# Designing a minibinder for a Piscirickettsiaceae nitroreductase domain

The target is a nitroreductase domain-containing protein from Piscirickettsiaceae. Its site is a mostly helical surface with a few loop residues.

Target sequence: MEKTFMQAMQDRYAVKAFKPETDIEPDTFEKILDVGRLSPSSFGLEPTRFLVVRDPAIRAELKAACGGQPQIDTCSELVVFVTVKEFDGITDYAKKQFGRWGLDDNAMQGVLNFYDSYISQFNEQTRPYWSGKQAYIALGNMMTAAQVFGIGSCPIEGFDKDQAMKALKLDAEQYDLHVIMALGEPADQARPKHRLPLTDLVTYL

Starting binder: GLEELIADLTGEEKKMFEMLREWLKSIGMTKISDQKIKNVYDGLMAMAYEANGGKPVSEAQFAAAQQKLLSLVQ

All structures and outcomes here are computed predictions, untested by experiment. The binder has 74 residues, so residues numbered above 100 are always the target's. Each mutant is built on and compared with the incumbent, the best design so far.

## 1. Lys31His+Leu69Met

Binder loop residue Lys31 touches target Gln121 and makes a backbone hydrogen bond to it. Leu69, in helix 4, rests against Val111 and Phe114. In predicted binding, is this mutant an improvement or a regression?

Prediction: A regression. Met69 keeps both partners, while His31 only grazes Gln121. A looser loop may be responsible, though neither mutation is isolated.

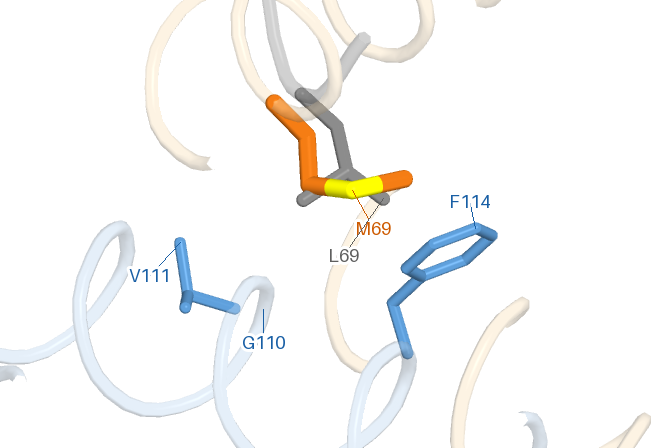
Leu69Met beside target Gly110, Val111 and Phe114, with the old side chain gray, the new one orange and target residues blue. Dashes in these pictures mark polar contacts in a single prediction; the text goes by what most predictions agree on, which may be fewer bonds.

## 2. Lys31Arg+Lys68Phe

Binder Lys31 holds target Gln121, while Lys68 in helix 4 just brushes Asp104. Does this pair strengthen modelled binding?

Prediction: No, binding is expected to weaken. Phe68 reaches Val111 and neighboring contacts shift, but Arg31 almost lets go of Gln121. Both Lys31 replacements share that loss, making it a plausible cause.

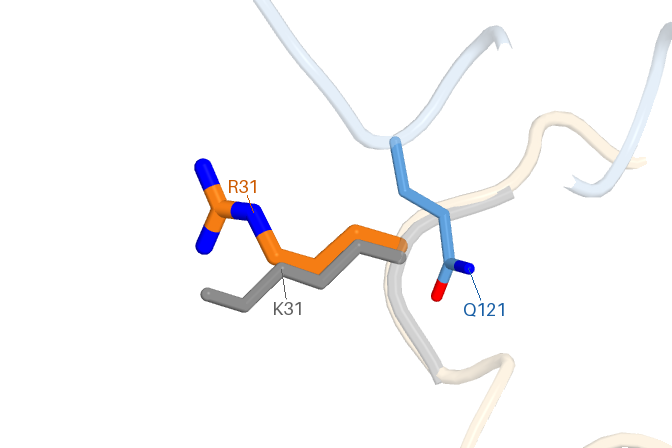
Lys31Arg beside target Gln121.

## 3. Ile37Val

Binder Ile37, in helix 3, scarcely reaches target Ser117. Compared with the incumbent, has predicted binding improved?

Prediction: No, it is on a par, and the incumbent stays. Val37 has no lasting target contact, so the missing methyl group probably matters little.

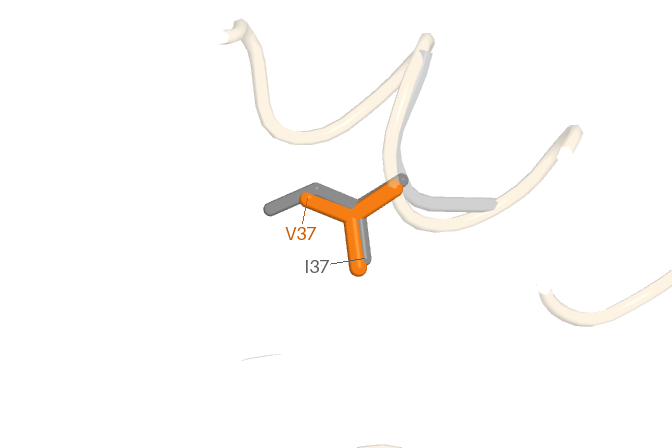
Ile37Val, with no target residue close enough to draw.

## 4. Lys36Asn+Val40Glu

In helix 3, binder Lys36 forms a salt bridge with target Asp116 and touches Ser117 and Ser120. Val40 skims Asn113, Phe114 and Ser117. Is the mutant expected to be a better or a worse binder?

Prediction: A far worse binder, with no reliable bound arrangement. Removing the salt bridge and placing a carboxylate near an aromatic ring could both hurt.

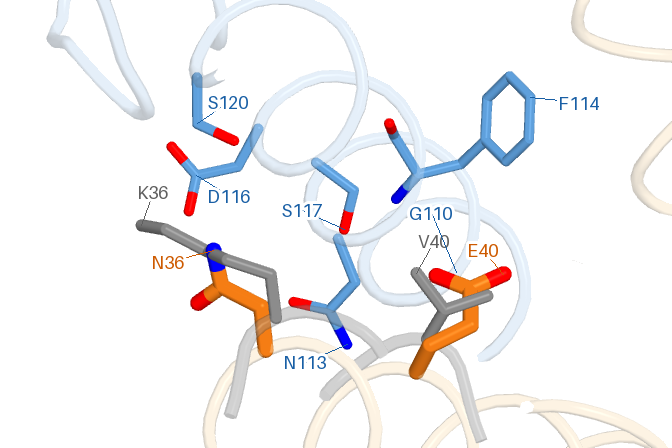
Lys36Asn+Val40Glu near target Asn113, Phe114, Asp116 and Ser117.

## 5. Ile27Leu+Ile32Val

Binder Ile27, in helix 2, leans on target Phe114, and loop residue Ile32 meets Ser117 and Gln121. Is this mutant a predicted improvement over the incumbent?

Prediction: Yes, an improvement, and both mutations carry forward. Leu27 and Val32 keep the same partners, so the contacts do not explain the gain.

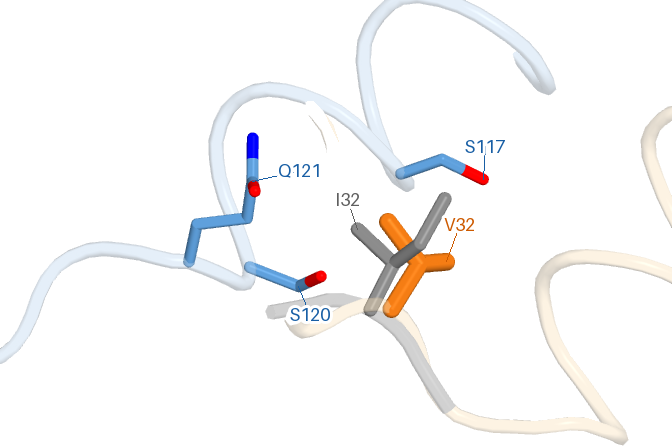
Ile32Val beside target Ser117, Ser120 and Gln121.

## 6. Leu69Ser

Binder Leu69 now covers target Gly110, Val111 and Phe114. Does modelled binding improve or regress?

Prediction: It regresses sharply, and the binder cannot be placed with confidence. Small, polar serine probably leaves this hydrophobic patch poorly covered.

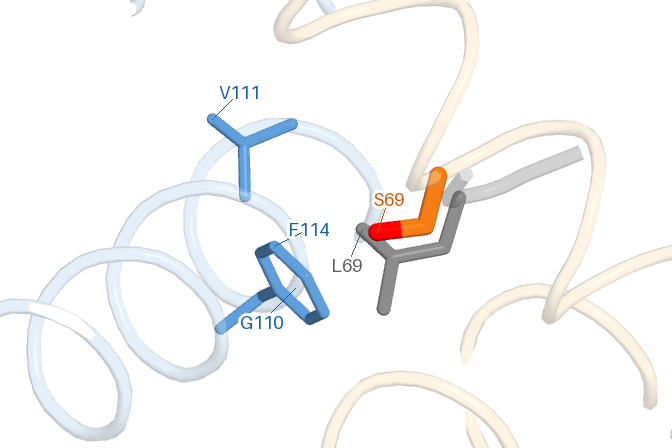
Leu69Ser near target Gly110, Val111 and Phe114.

## 7. Met29His

Binder loop residue Met29 lies against target Phe114, Ser117, Tyr118 and Gln121. Does histidine strengthen predicted binding?

Prediction: No, it stays about the same, so Met29 remains. His29 packs against the first three and hydrogen-bonds to Ser117 and the Tyr118 backbone. Binder Gly28 gains a backbone bond to Gln121, while Thr30 and Lys31 lose theirs. Gains and losses may cancel.

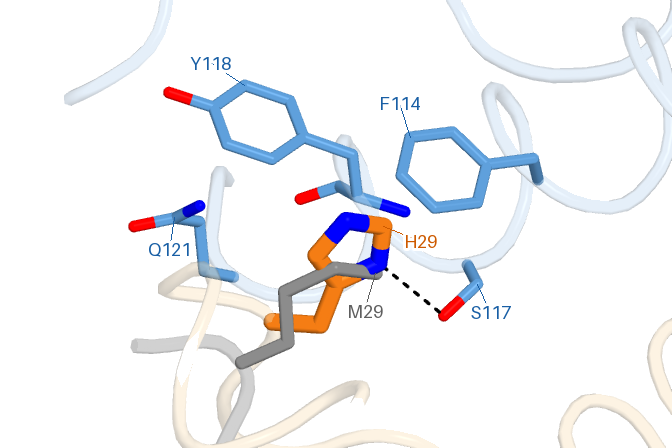
Met29His among target Phe114, Ser117, Tyr118 and Gln121.

## 8. Met29Phe+Lys36Ala

Binder Met29 spans target Phe114 to Gln121, and Lys36 pairs with Asp116. Against the incumbent, has computed binding improved?

Prediction: No, it has declined steeply. Phe29 keeps every partner except Gln121, while Ala36 touches only Ser117. The missing salt bridge is a likely cause, although phenylalanine may contribute.

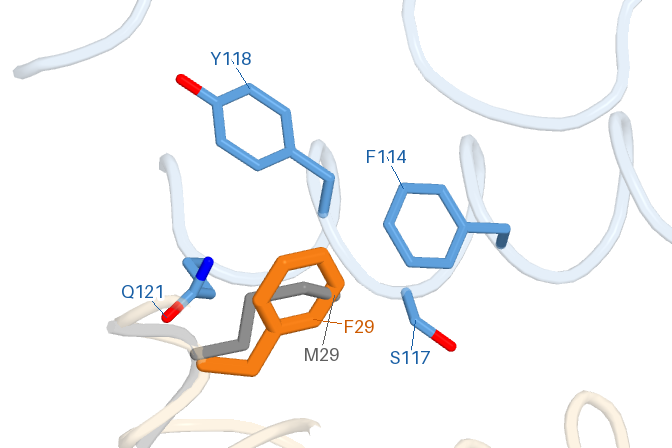
Met29Phe among target Phe114, Ser117, Tyr118 and Gln121.

## 9. Leu24Lys+Leu72Phe

Binder Leu24, in helix 2, sits against target Phe114. Leu72, in helix 4, meets Leu103 and Val111. Does this pair make a better or a worse predicted binder?

Prediction: A much worse binder. Phe72 adds contacts with Trp101 and Ala107, while Lys24 trades Phe114 for a hydrogen bond to Ser117. A charge in this hydrophobic cluster may cost more than the extra packing returns.

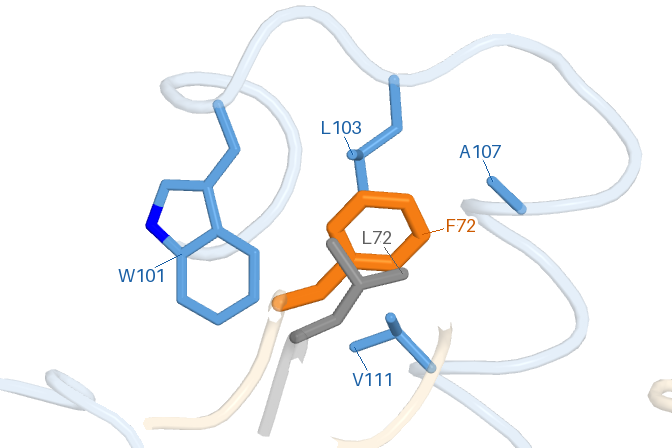
Leu72Phe beside target Trp101, Leu103, Ala107 and Val111.

## 10. Leu24Tyr+Val40Leu

Binder Leu24 contacts target Phe114, and Val40 now rests on Asn113. Is this mutant a modelled improvement?

Prediction: No, a step backward. Tyr24 keeps Phe114 and hydrogen-bonds to Ser117, while Leu40 adds Gly110 and Phe114. However, binder Lys31 and Lys36 lose backbone bonds to the target, suggesting that the added bulk shifts the binder.

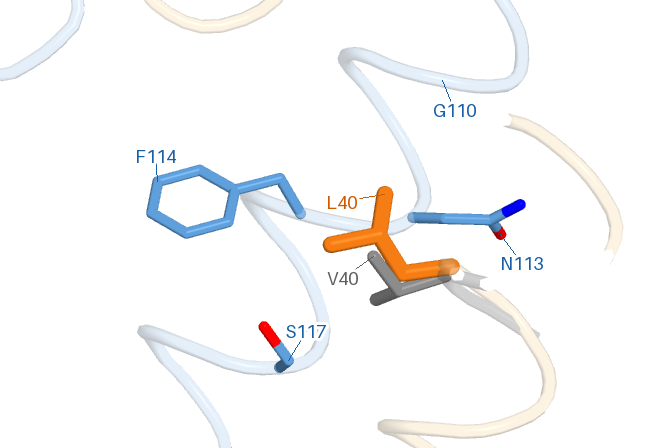
Val40Leu beside target Gly110, Asn113, Phe114 and Ser117.

## 11. Gly43Ser

Binder Gly43, in helix 3, has only glancing contact with target Asn106, Gly110 and Asn113. For predicted binding, is serine an improvement or a regression?

Prediction: An improvement, and it joins the incumbent. Ser43 hydrogen-bonds to Asn113, although binder Lys36 stops packing against Ser117. The hydroxyl probably helps by giving the target's amide a partner while adding little bulk.

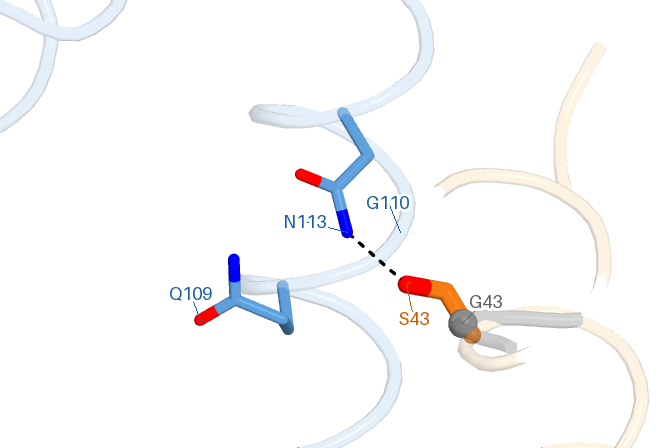
Gly43Ser beside target Gln109, Gly110 and Asn113.

## 12. Val32Leu+Lys36Glu

Binder Val32 touches target Ser117 and Gln121, while Lys36 pairs with Asp116 and meets Ser120. Do these mutations strengthen computed binding?

Prediction: No, it is expected to be far weaker. Leu32 retains only Ser117, and Glu36 hydrogen-bonds to Ser120 with no salt bridge. Repulsion from Asp116 plausibly contributes.

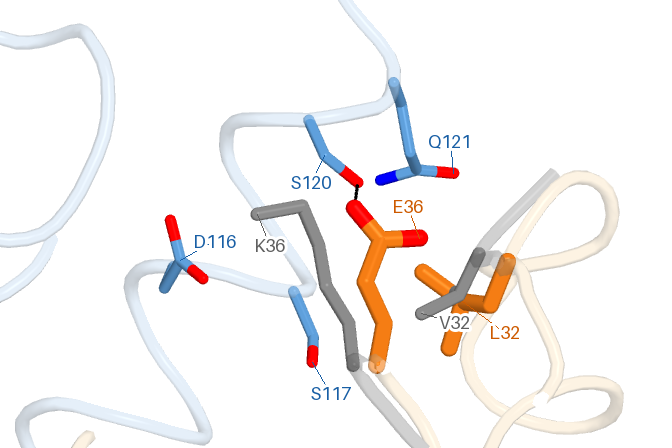
Val32Leu+Lys36Glu near target Asp116, Ser117, Ser120 and Gln121.

## 13. Leu20Ala+Lys36Arg

Binder Leu20, in helix 2, makes no consistent target contact. Lys36 engages Asp116 and Ser120. Relative to the incumbent, has predicted binding improved?

Prediction: Yes, it has, and both mutations are kept. Arg36 preserves those contacts and the salt bridge, Ala20 stays off the interface, and binder Val32 loses Gln121. Arginine's broad guanidinium group may suit the carboxylate, but an indirect effect of Ala20 is also possible.

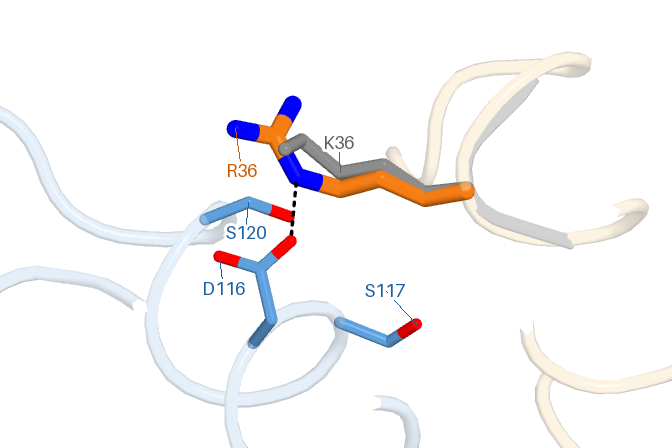
Lys36Arg beside target Asp116, Ser117 and Ser120.

## 14. Met29Leu

Binder Met29 still touches target Phe114, Ser117, Tyr118 and Gln121. Is leucine expected to give a better or a worse binder?

Prediction: Neither; it stays comparable and is not adopted. Leu29 keeps the same partners, though binder Leu69 loses Phe114. Position 29 appears to tolerate several shapes.

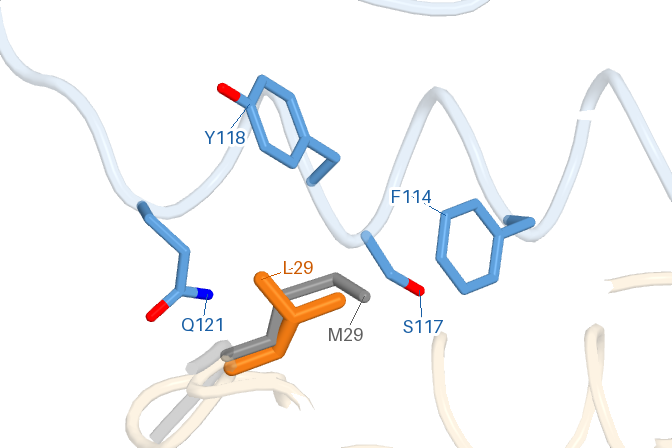
Met29Leu among target Phe114, Ser117, Tyr118 and Gln121.

## 15. Leu24Met+Arg36Thr

Binder Leu24 presses on target Phe114, while Arg36 pairs with Asp116 and touches Ser120. Is this mutant a predicted improvement?

Prediction: No, a large step backward. Met24 merely grazes Ser117, and Thr36 contacts only that serine. Lost hydrophobic packing and lost charge pairing could each contribute.

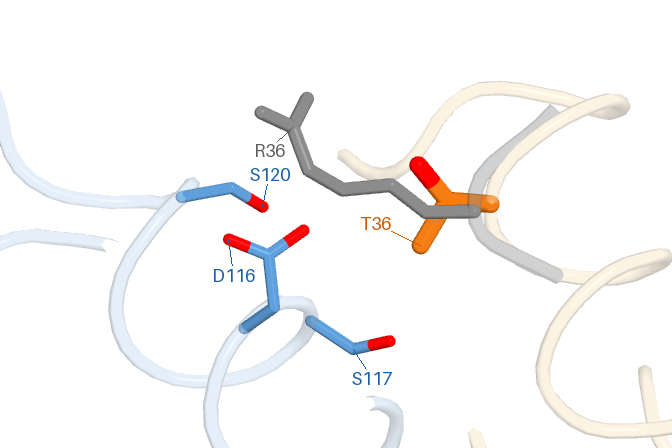
Arg36Thr near target Asp116, Ser117 and Ser120.

## 16. Met47Gly

Binder Met47, in helix 3, lies across target Asn106 and Ala107. In modelled binding, is glycine an improvement or a regression?

Prediction: A severe regression. Gly47 hardly reaches Asn106, and binder Glu50 no longer sits near the like-charged Asp104. Lost packing and glycine's poor helix propensity probably outweigh any relief from repulsion.

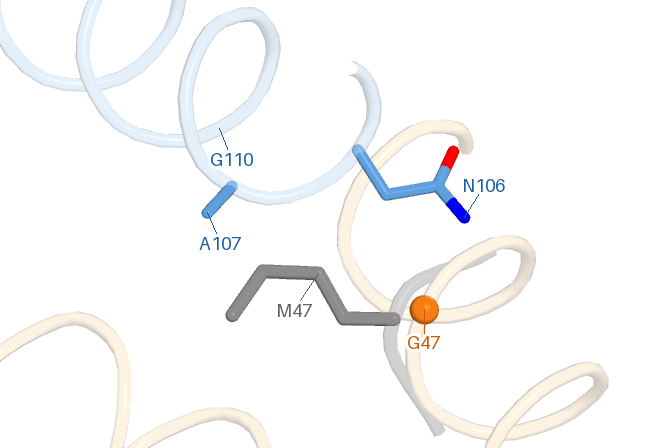
Met47Gly near target Asn106, Ala107 and Gly110.

## What this target wants from a binder

The best design is Leu20Ala+Ile27Leu+Ile32Val+Lys36Arg+Gly43Ser. It ranks far above the start in the predictions, with a confidently modelled interface.

Final binder: GLEELIADLTGEEKKMFEMAREWLKSLGMTKVSDQRIKNVYDSLMAMAYEANGGKPVSEAQFAAAQQKLLSLVQ

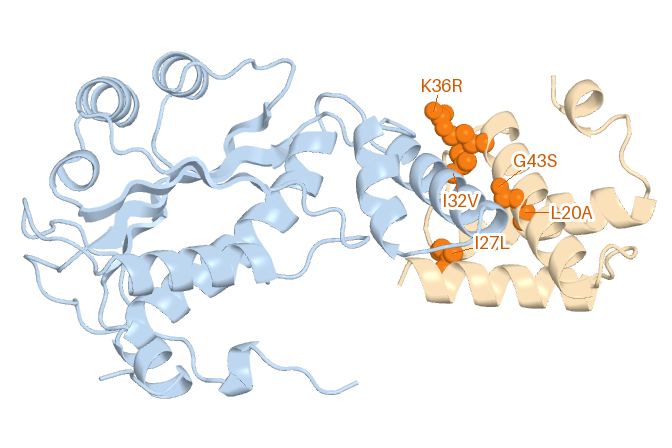
The final complex, with the target pale blue, the binder pale orange and side chains that differ from the start as orange spheres.

The predictions favor hydrophobic cover around target Phe114 and Val111, supplied by binder Trp23, Leu24, Leu27, Met29, Leu69, Leu72 and Val73, with Met47 covering Asn106 and Ala107. Single mutations give the clearest support to Leu69 and Met47. Position 29 also accepts histidine or leucine.

Among polar contacts, they favor serine at binder position 43 facing Asn113, a positive side chain at 36 facing Asp116, and a loop whose backbone reaches Gln121. Every mutant that removes the positive charge at 36, or replaces Leu24 or Lys31, ranks lower, although each carries a second mutation.

The predictions argue against tiny side chains at 47 or 69 and, less directly, against charges near Phe114 or extra bulk at 24 and 40 together. They favor keeping the existing packing and salt bridge over simply adding contacts.